# Mutating a minibinder against a Shewanella spore coat protein U domain

The target is the spore coat protein U domain-containing protein from Shewanella.

Target sequence: MNVNGRNMLFFVKYTTAFLVLHFSYSLTTTQANESLTLALSGVIEDRCVIAIPTSSTFDFSQQLVHSTTIAIDCNQAMLVALRSENGGLKLSQAEAENDVVAAYDIELKIESIQFRLTANSIDIQQERRFSAGEDIPFATSASLDITLPEALVHAGKYSDTLHIEVYPNFTQQGI

Starting binder: GSEFVEYDRPYYKAIYNFKTNKLRIELKGDGKSVEKELTEEEAREAFKKLNAASRAYDSGIIDEDEFLKAIDLIFEELEKQ

In silico complex, binder last:
Amino acid sequence: MNVNGRNMLFFVKYTTAFLVLHFSYSLTTTQANESLTLALSGVIEDRCVIAIPTSSTFDFSQQLVHSTTIAIDCNQAMLVALRSENGGLKLSQAEAENDVVAAYDIELKIESIQFRLTANSIDIQQERRFSAGEDIPFATSASLDITLPEALVHAGKYSDTLHIEVYPNFTQQGI
Amino acid sequence: GSEFVEYDRPYYKAIYNFKTNKLRIELKGDGKSVEKELTEEEAREAFKKLNAASRAYDSGIIDEDEFLKAIDLIFEELEKQ
Repeated sequence: MNVNGRNMLFFVKYTTAFLVLHFSYSLTTTQANESLTLALSGVIEDRCVIAIPTSSTFDFSQQLVHSTTIAIDCNQAMLVALRSENGGLKLSQAEAENDVVAAYDIELKIESIQFRLTANSIDIQQERRFSAGEDIPFATSASLDITLPEALVHAGKYSDTLHIEVYPNFTQQGI
Repeated sequence: GSEFVEYDRPYYKAIYNFKTNKLRIELKGDGKSVEKELTEEEAREAFKKLNAASRAYDSGIIDEDEFLKAIDLIFEELEKQ
């Protein structure tokens, strides 16, 4: 079973809005005028969503640097969680004693909130969480750069899965 | 490689490096900078102070002179550690 943080489709299944506009009619009798009093209320759930508008697969056999644009939309300050399943591009046919893993660099930059995050795949084999600060990345985009510092030298298939998840950061966790 | 977060604000830039455990703050007005080795918890507390000053300024509770003073005090506090 893959425990890679679950590919959660953030389907808001509850499309029937719990945003209910309550109208309270108050009839006052002073001066024979009628009045209308509106009691307005609403509930907006906290959310962060992330989407890659292009392919989610990067092939490093021909290019060492891949750049893509990520759509980000939060209604709160954002927490970014990063995890690499293998710590880098892992050679699938390596001998048991000689794991071959090519670490790569990750840069996530959100210009609208002037935030930049850099990490290396070897350091995020266990999930690492980063605060994007107190600014709210509303309806914006981020650039994601993945760089393999050196070309792959051993023959074979290399693979890894990079998990990027975003969450509302209510408790101001992390830095 | 390196592992850091960077916040680039109008009056300062703040960078925390998770590998070296160093917080660096660069003041944009006079070019001064401070760099201190802080645990993640200590750095988080420093960021809370910076954020509080910024929010007070953005909301109009303090003016620009008071804001710059607050940033300078945080900078000086870090220098003396």

All structures here are computed models, and the binding outcomes are predictions drawn from them, not measurements.

## V5Y+F47M

The candidate V5Y+F47M is predicted to bind much more weakly than the starting design, which remains the incumbent. Val5, on the binder's first strand, nestles against target Phe115, Phe130 and Ile175, while Phe47 reaches that same Ile175 from the first helix. The mutant has no reliable placement. Tyrosine may overfill this hydrophobic patch, though methionine could share the blame.

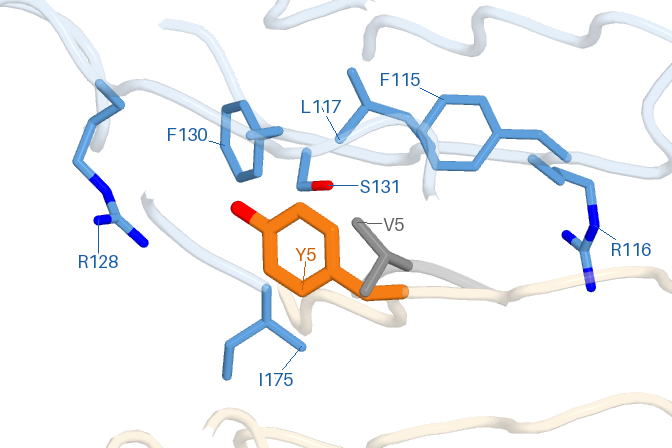
V5Y overlaid on the earlier pose, with the old side chain gray, the new one orange, and target residues including Phe115, Phe130 and Ile175 blue. Throughout, dashed lines are the polar contacts of just the one model drawn; only those that persist from model to model count as bonds in the text.

## F4Y+Y16L

With F4Y+Y16L, predicted binding is far weaker. In the incumbent, binder Phe4 lies against target Arg116 and Thr118, and Tyr16, on the binder's second strand, meets target Ile175. Leucine might not reach as far, but the candidate's pose is too uncertain to implicate either mutation.

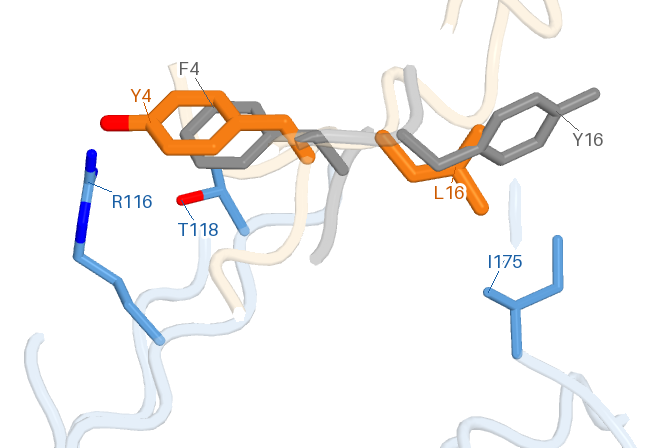
F4Y+Y16L on the earlier pose, with target Arg116, Thr118 and Ile175.

## Y7F

Y7F is predicted to bind more tightly and becomes the incumbent. The first-strand ring still rests on target Phe115, Ala132 and Gly133, but gives up hydrogen bonds to the backbone of target Ser131 and Ile175. Elsewhere, binder Arg9 gains a hydrogen bond to target Gln114, and binder Glu40 loses its salt bridge to target Arg128. The hydroxyl's bonds may not have repaid the cost of removing it from water.

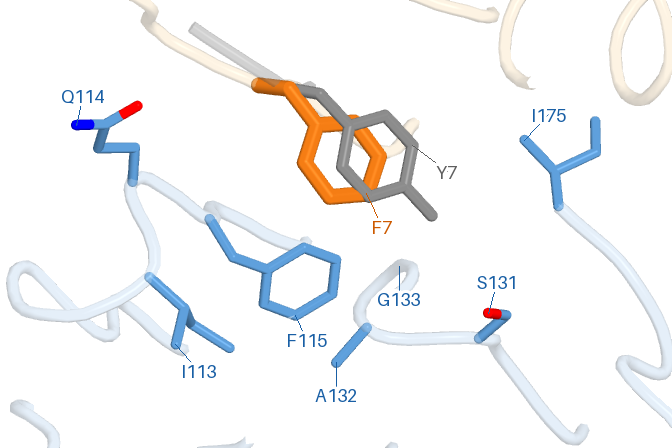
Y7F beside target Phe115, Ser131, Ala132 and Gly133.

## F7I

The F7I candidate is predicted to bind much more weakly, so Phe7 stays. No dependable complex emerges. A branched aliphatic side chain probably cannot reproduce the ring's broad contact with target Phe115, Ala132 and Gly133.

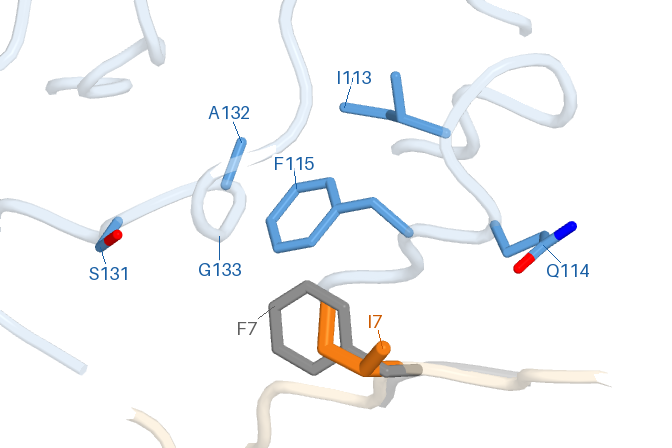
F7I with target Phe115, Ala132 and Gly133.

## S59E

S59E leaves predicted binding essentially unchanged and is not kept. Neither serine nor glutamate at this first-helix position makes lasting contact with the target, which likely explains why the added charge matters little.

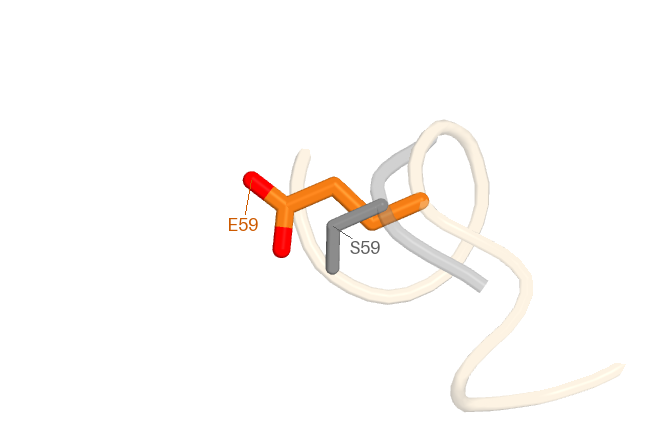
S59E, with the old binder overlaid on the new pose and no target residue nearby.

## R9F

R9F sharply weakens predicted binding and is discarded. On the binder's first strand, Arg9 hydrogen-bonds to target Gln114 and forms a salt bridge with target Asp135. The candidate cannot be placed with confidence, plausibly because a phenyl ring supplies neither interaction.

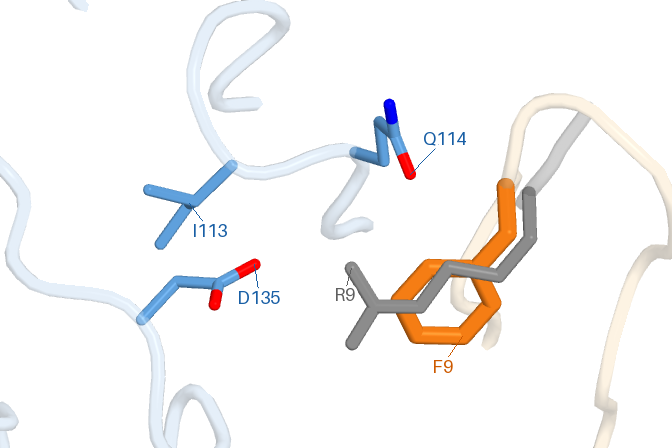
R9F on the earlier pose, near target Ile113, Gln114 and Asp135.

## F18P+K19D

Carrying F18P+K19D, the binder is predicted to bind far more weakly. In this binder loop, Phe18 contacts target Phe130 and Ile175, while Lys19 pairs with target Asp123. Proline removes the aromatic surface and constrains the backbone, and aspartate would face a like charge. Either could explain why the candidate finds no convincing pose.

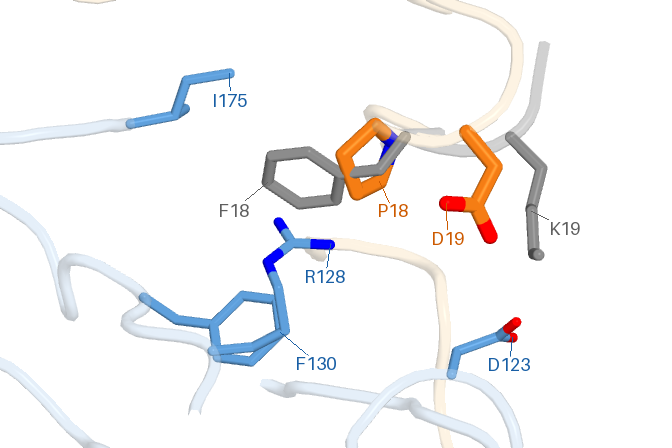
F18P+K19D on the earlier pose, with target Asp123, Phe130 and Ile175.

## E3L

E3L is predicted to bind more tightly, and joins Y7F in the incumbent. Binder Glu3, on the first strand, forms a salt bridge with target Arg128 but also sits near the negative target Asp123. Leucine keeps the contacts with target Ala119 and Phe130 and leans against Arg128, so relief of repulsion is a plausible benefit.

Binder Ser2 also gains a backbone hydrogen bond to target Asn120, binder Lys19 settles against Asp123, and binder Glu40 recovers its bridge to Arg128. The bridge from binder Arg55 to target Glu134 is lost.

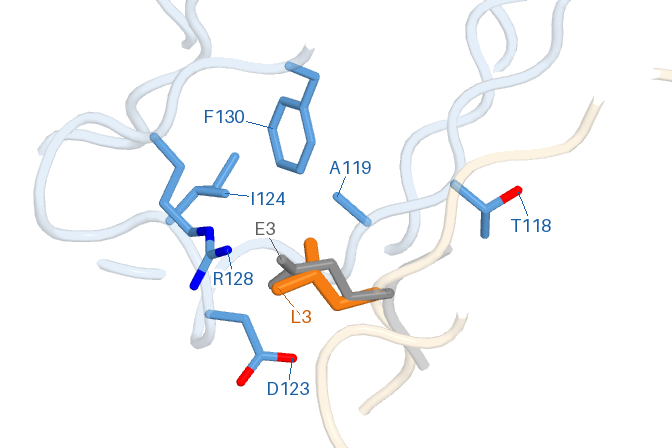
E3L among target Ala119, Asp123, Arg128 and Phe130.

## F4S+I25L

Predicted binding tightens with F4S+I25L, and both mutations are carried forward. Binder Ser4 gives up the ring's contact with target Thr118 but preserves the backbone hydrogen bond to it. Position 25, on the binder's third strand, has no persistent target contact before or after, and binder Arg55 now rests against target Glu134. These contacts do not clearly explain the gain, and neither mutation can be credited alone.

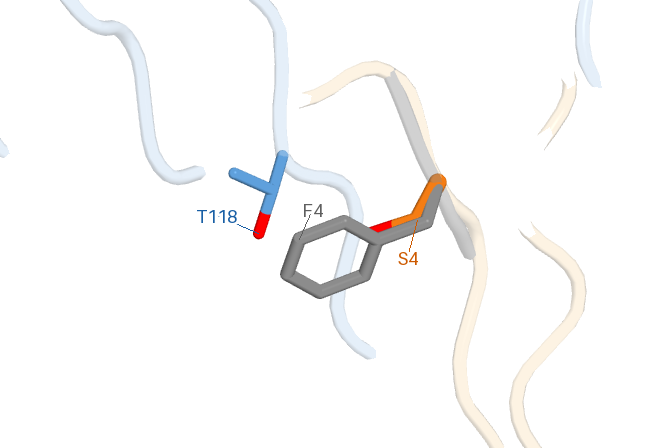
F4S beside target Thr118.

## G1L+A43M

G1L+A43M is predicted to bind much more weakly than the new incumbent. Binder Gly1 grazes target Asp105, Asn120 and Asp123, whereas leucine brushes only Asn120. In the binder's first helix, Ala43 lightly touches target Ile175, but methionine makes no stable contact. Binder Tyr16, Phe18 and Phe47 all lose Ile175 too, suggesting that the pair disturbs the aromatic cradle around the target's last residue.

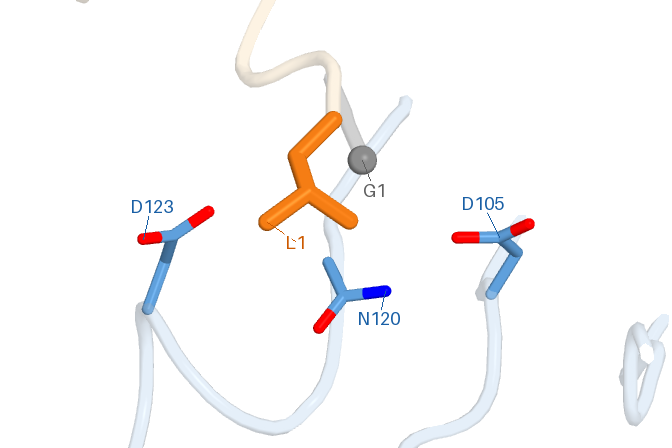
G1L with target Asp105, Asn120 and Asp123.

## F7V

For F7V, the prediction is much weaker binding. Valine loses the ring's contacts with target Phe115, Ala132 and Gly133 and only skims target Gln114. Binder Asn51 also loses its hydrogen bond to target Glu134. Hydrophobicity without the ring's reach appears insufficient here.

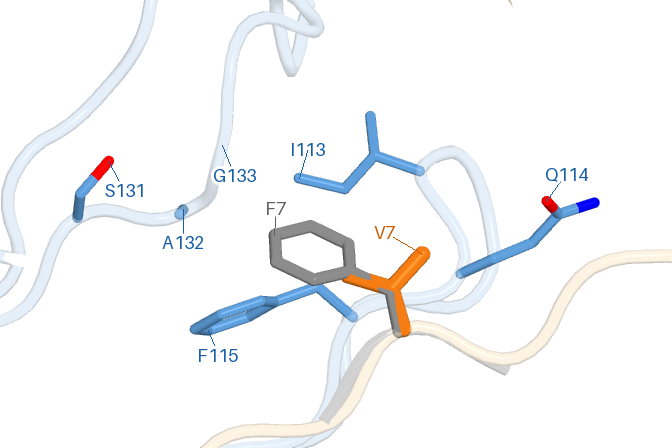
F7V near target Gln114, Phe115, Ala132 and Gly133.

## S4I+D8E

The candidate S4I+D8E is expected to bind far more weakly. The mutated positions keep their backbone hydrogen bonds to target Thr118 and Gln114, respectively. However, packing is lost between binder Leu3 and target Asp123 and between binder Arg9 and Gln114, as is the hydrogen bond from binder Asn51 to target Glu134. Either mutation might subtly shift how the strand sits.

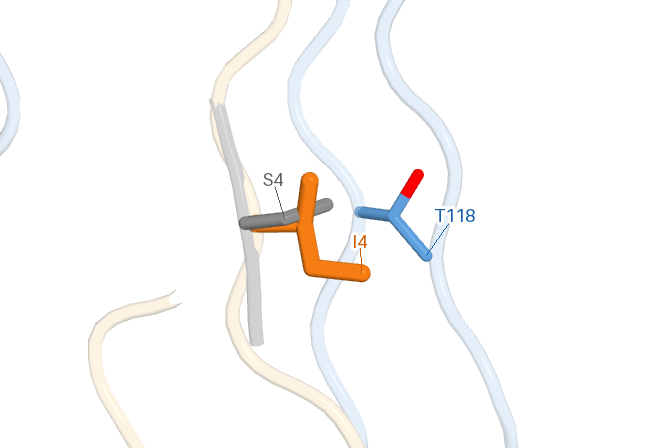
S4I beside target Thr118.

## E6F

E6F brings a large drop in predicted affinity. Phenylalanine preserves the binder strand's backbone bond and packing with target Arg116, and adds contact with target Thr118, but the salt bridge to Arg116 disappears. Binder Lys13 now lies near that arginine's like charge. Charge pairing seems to outweigh the added packing, even with a new hydrogen bond from binder Ser2 to Thr118.

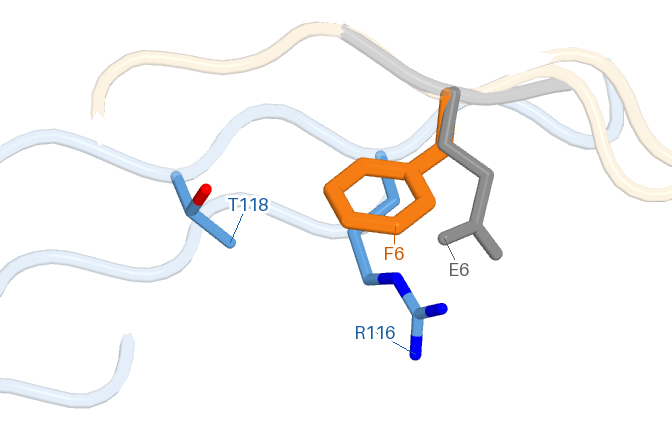
E6F with target Arg116 and Thr118.

## D8I

With D8I, the binder is predicted to bind much more weakly. Its original Asp8 makes a backbone hydrogen bond to target Gln114, and the mutant has no trustworthy pose. Isoleucine could in principle make that bond, so the contacts leave the loss unexplained.

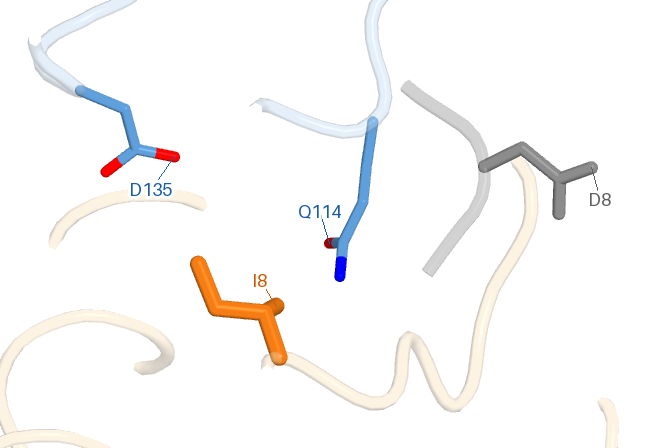
D8I on the earlier pose, near target Gln114 and Asp135.

## D8Q

D8Q is also predicted to bind far more weakly, with no secure placement against target Gln114. Polarity alone therefore seems inadequate. Aspartate's short, charged side chain may help shape the binder's strand, which would also fit the S4I+D8E result.

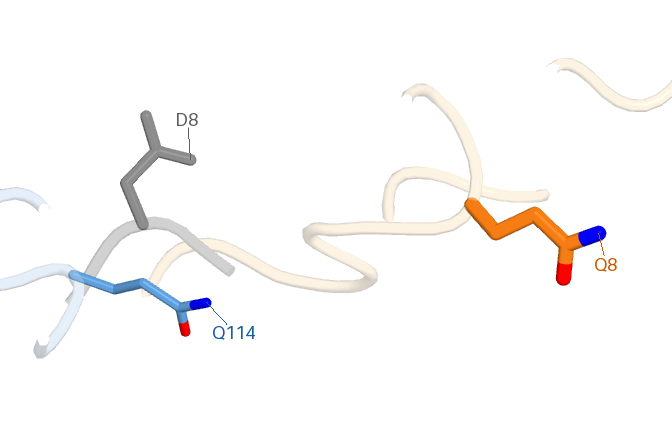
D8Q on the earlier pose, beside target Gln114.

## F7A

Much weaker binding is predicted for F7A. Alanine merely brushes target Gln114, abandoning target Phe115, Ala132 and Gly133, and binder Leu3 loses contact with target Asp123. Together with isoleucine and valine, this points to a need for an aromatic ring.

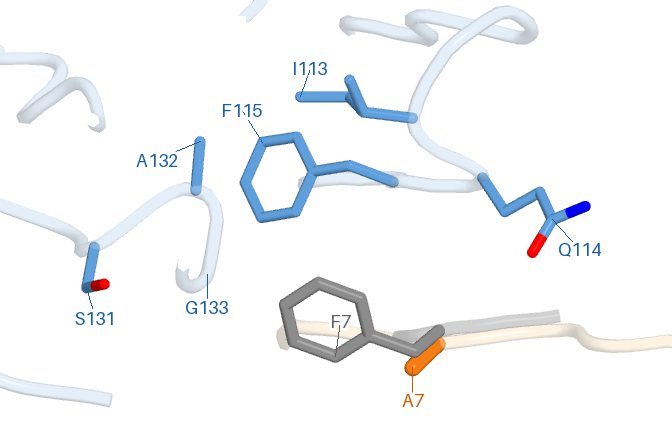
F7A with target Gln114, Phe115, Ala132 and Gly133.

## P10L

P10L is predicted to bind much more weakly, and the incumbent stands. Binder Pro10, in the loop after the first strand, only grazes target Gln114, and leucine makes no lasting contact. Hydrogen bonds from binder Arg9 to Gln114 and from binder Asn51 to target Glu134 vanish. Proline's rigidity may help position its neighbours.

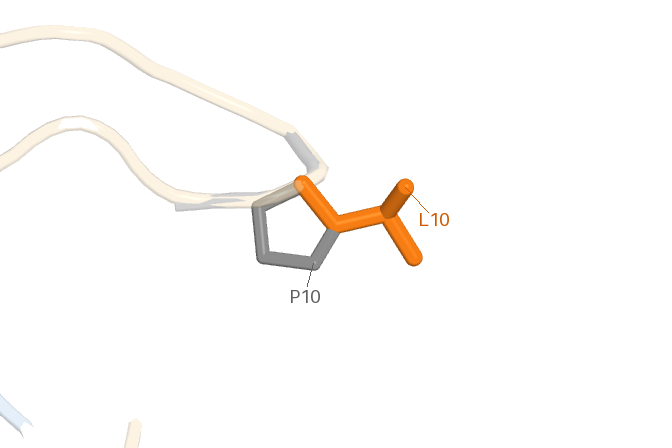
P10L, with the old binder overlaid on the new pose and no target residue close enough to draw.

## E3L+F4S+Y7F+I25L

The best design overall carries E3L+F4S+Y7F+I25L. It has a confidently modelled interface and is predicted to bind much more tightly than the starting binder.

Final binder: GSLSVEFDRPYYKAIYNFKTNKLRLELKGDGKSVEKELTEEEAREAFKKLNAASRAYDSGIIDEDEFLKAIDLIFEELEKQ

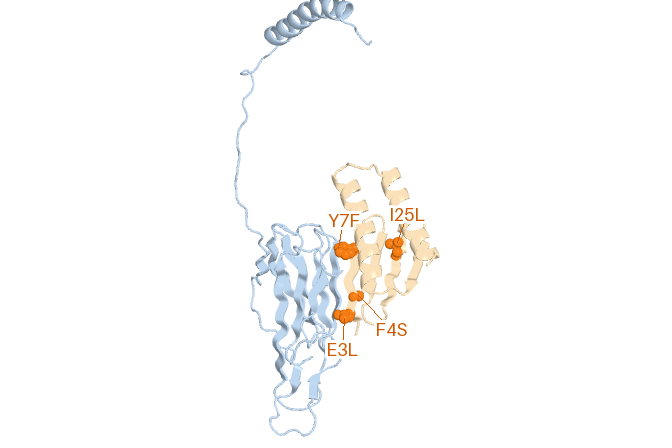
The final complex, with the target pale blue, the binder pale orange and the mutated side chains as orange spheres.

## What this target wants from a binder

The predictions favor a first strand that pairs backbone to backbone with the target, joining binder positions 2, 4, 6 and 8 to target Asn120, Thr118, Arg116 and Gln114. Between them, binder Leu3, Val5 and Phe7 cover the hydrophobic surface around target Phe115 and Phe130. Position 7 does best with a plain aromatic ring, while serine suffices at position 4. Binder Tyr16, Phe18 and Phe47 cradle target Ile175.

Around this core, the models favor complementary charges: binder Glu6 and Glu40 face target Arg116 and Arg128, and binder Arg9, Lys19 and Arg55 face target Asp135, Asp123 and Glu134.

In the binder, the predictions argue against an acid at position 3, a smaller side chain at 7, aromatic replacements for Glu6 or Arg9, and changes to Asp8 or Pro10. Extra bulk at positions 5 and 43 also looks risky, although that evidence comes only from paired mutations.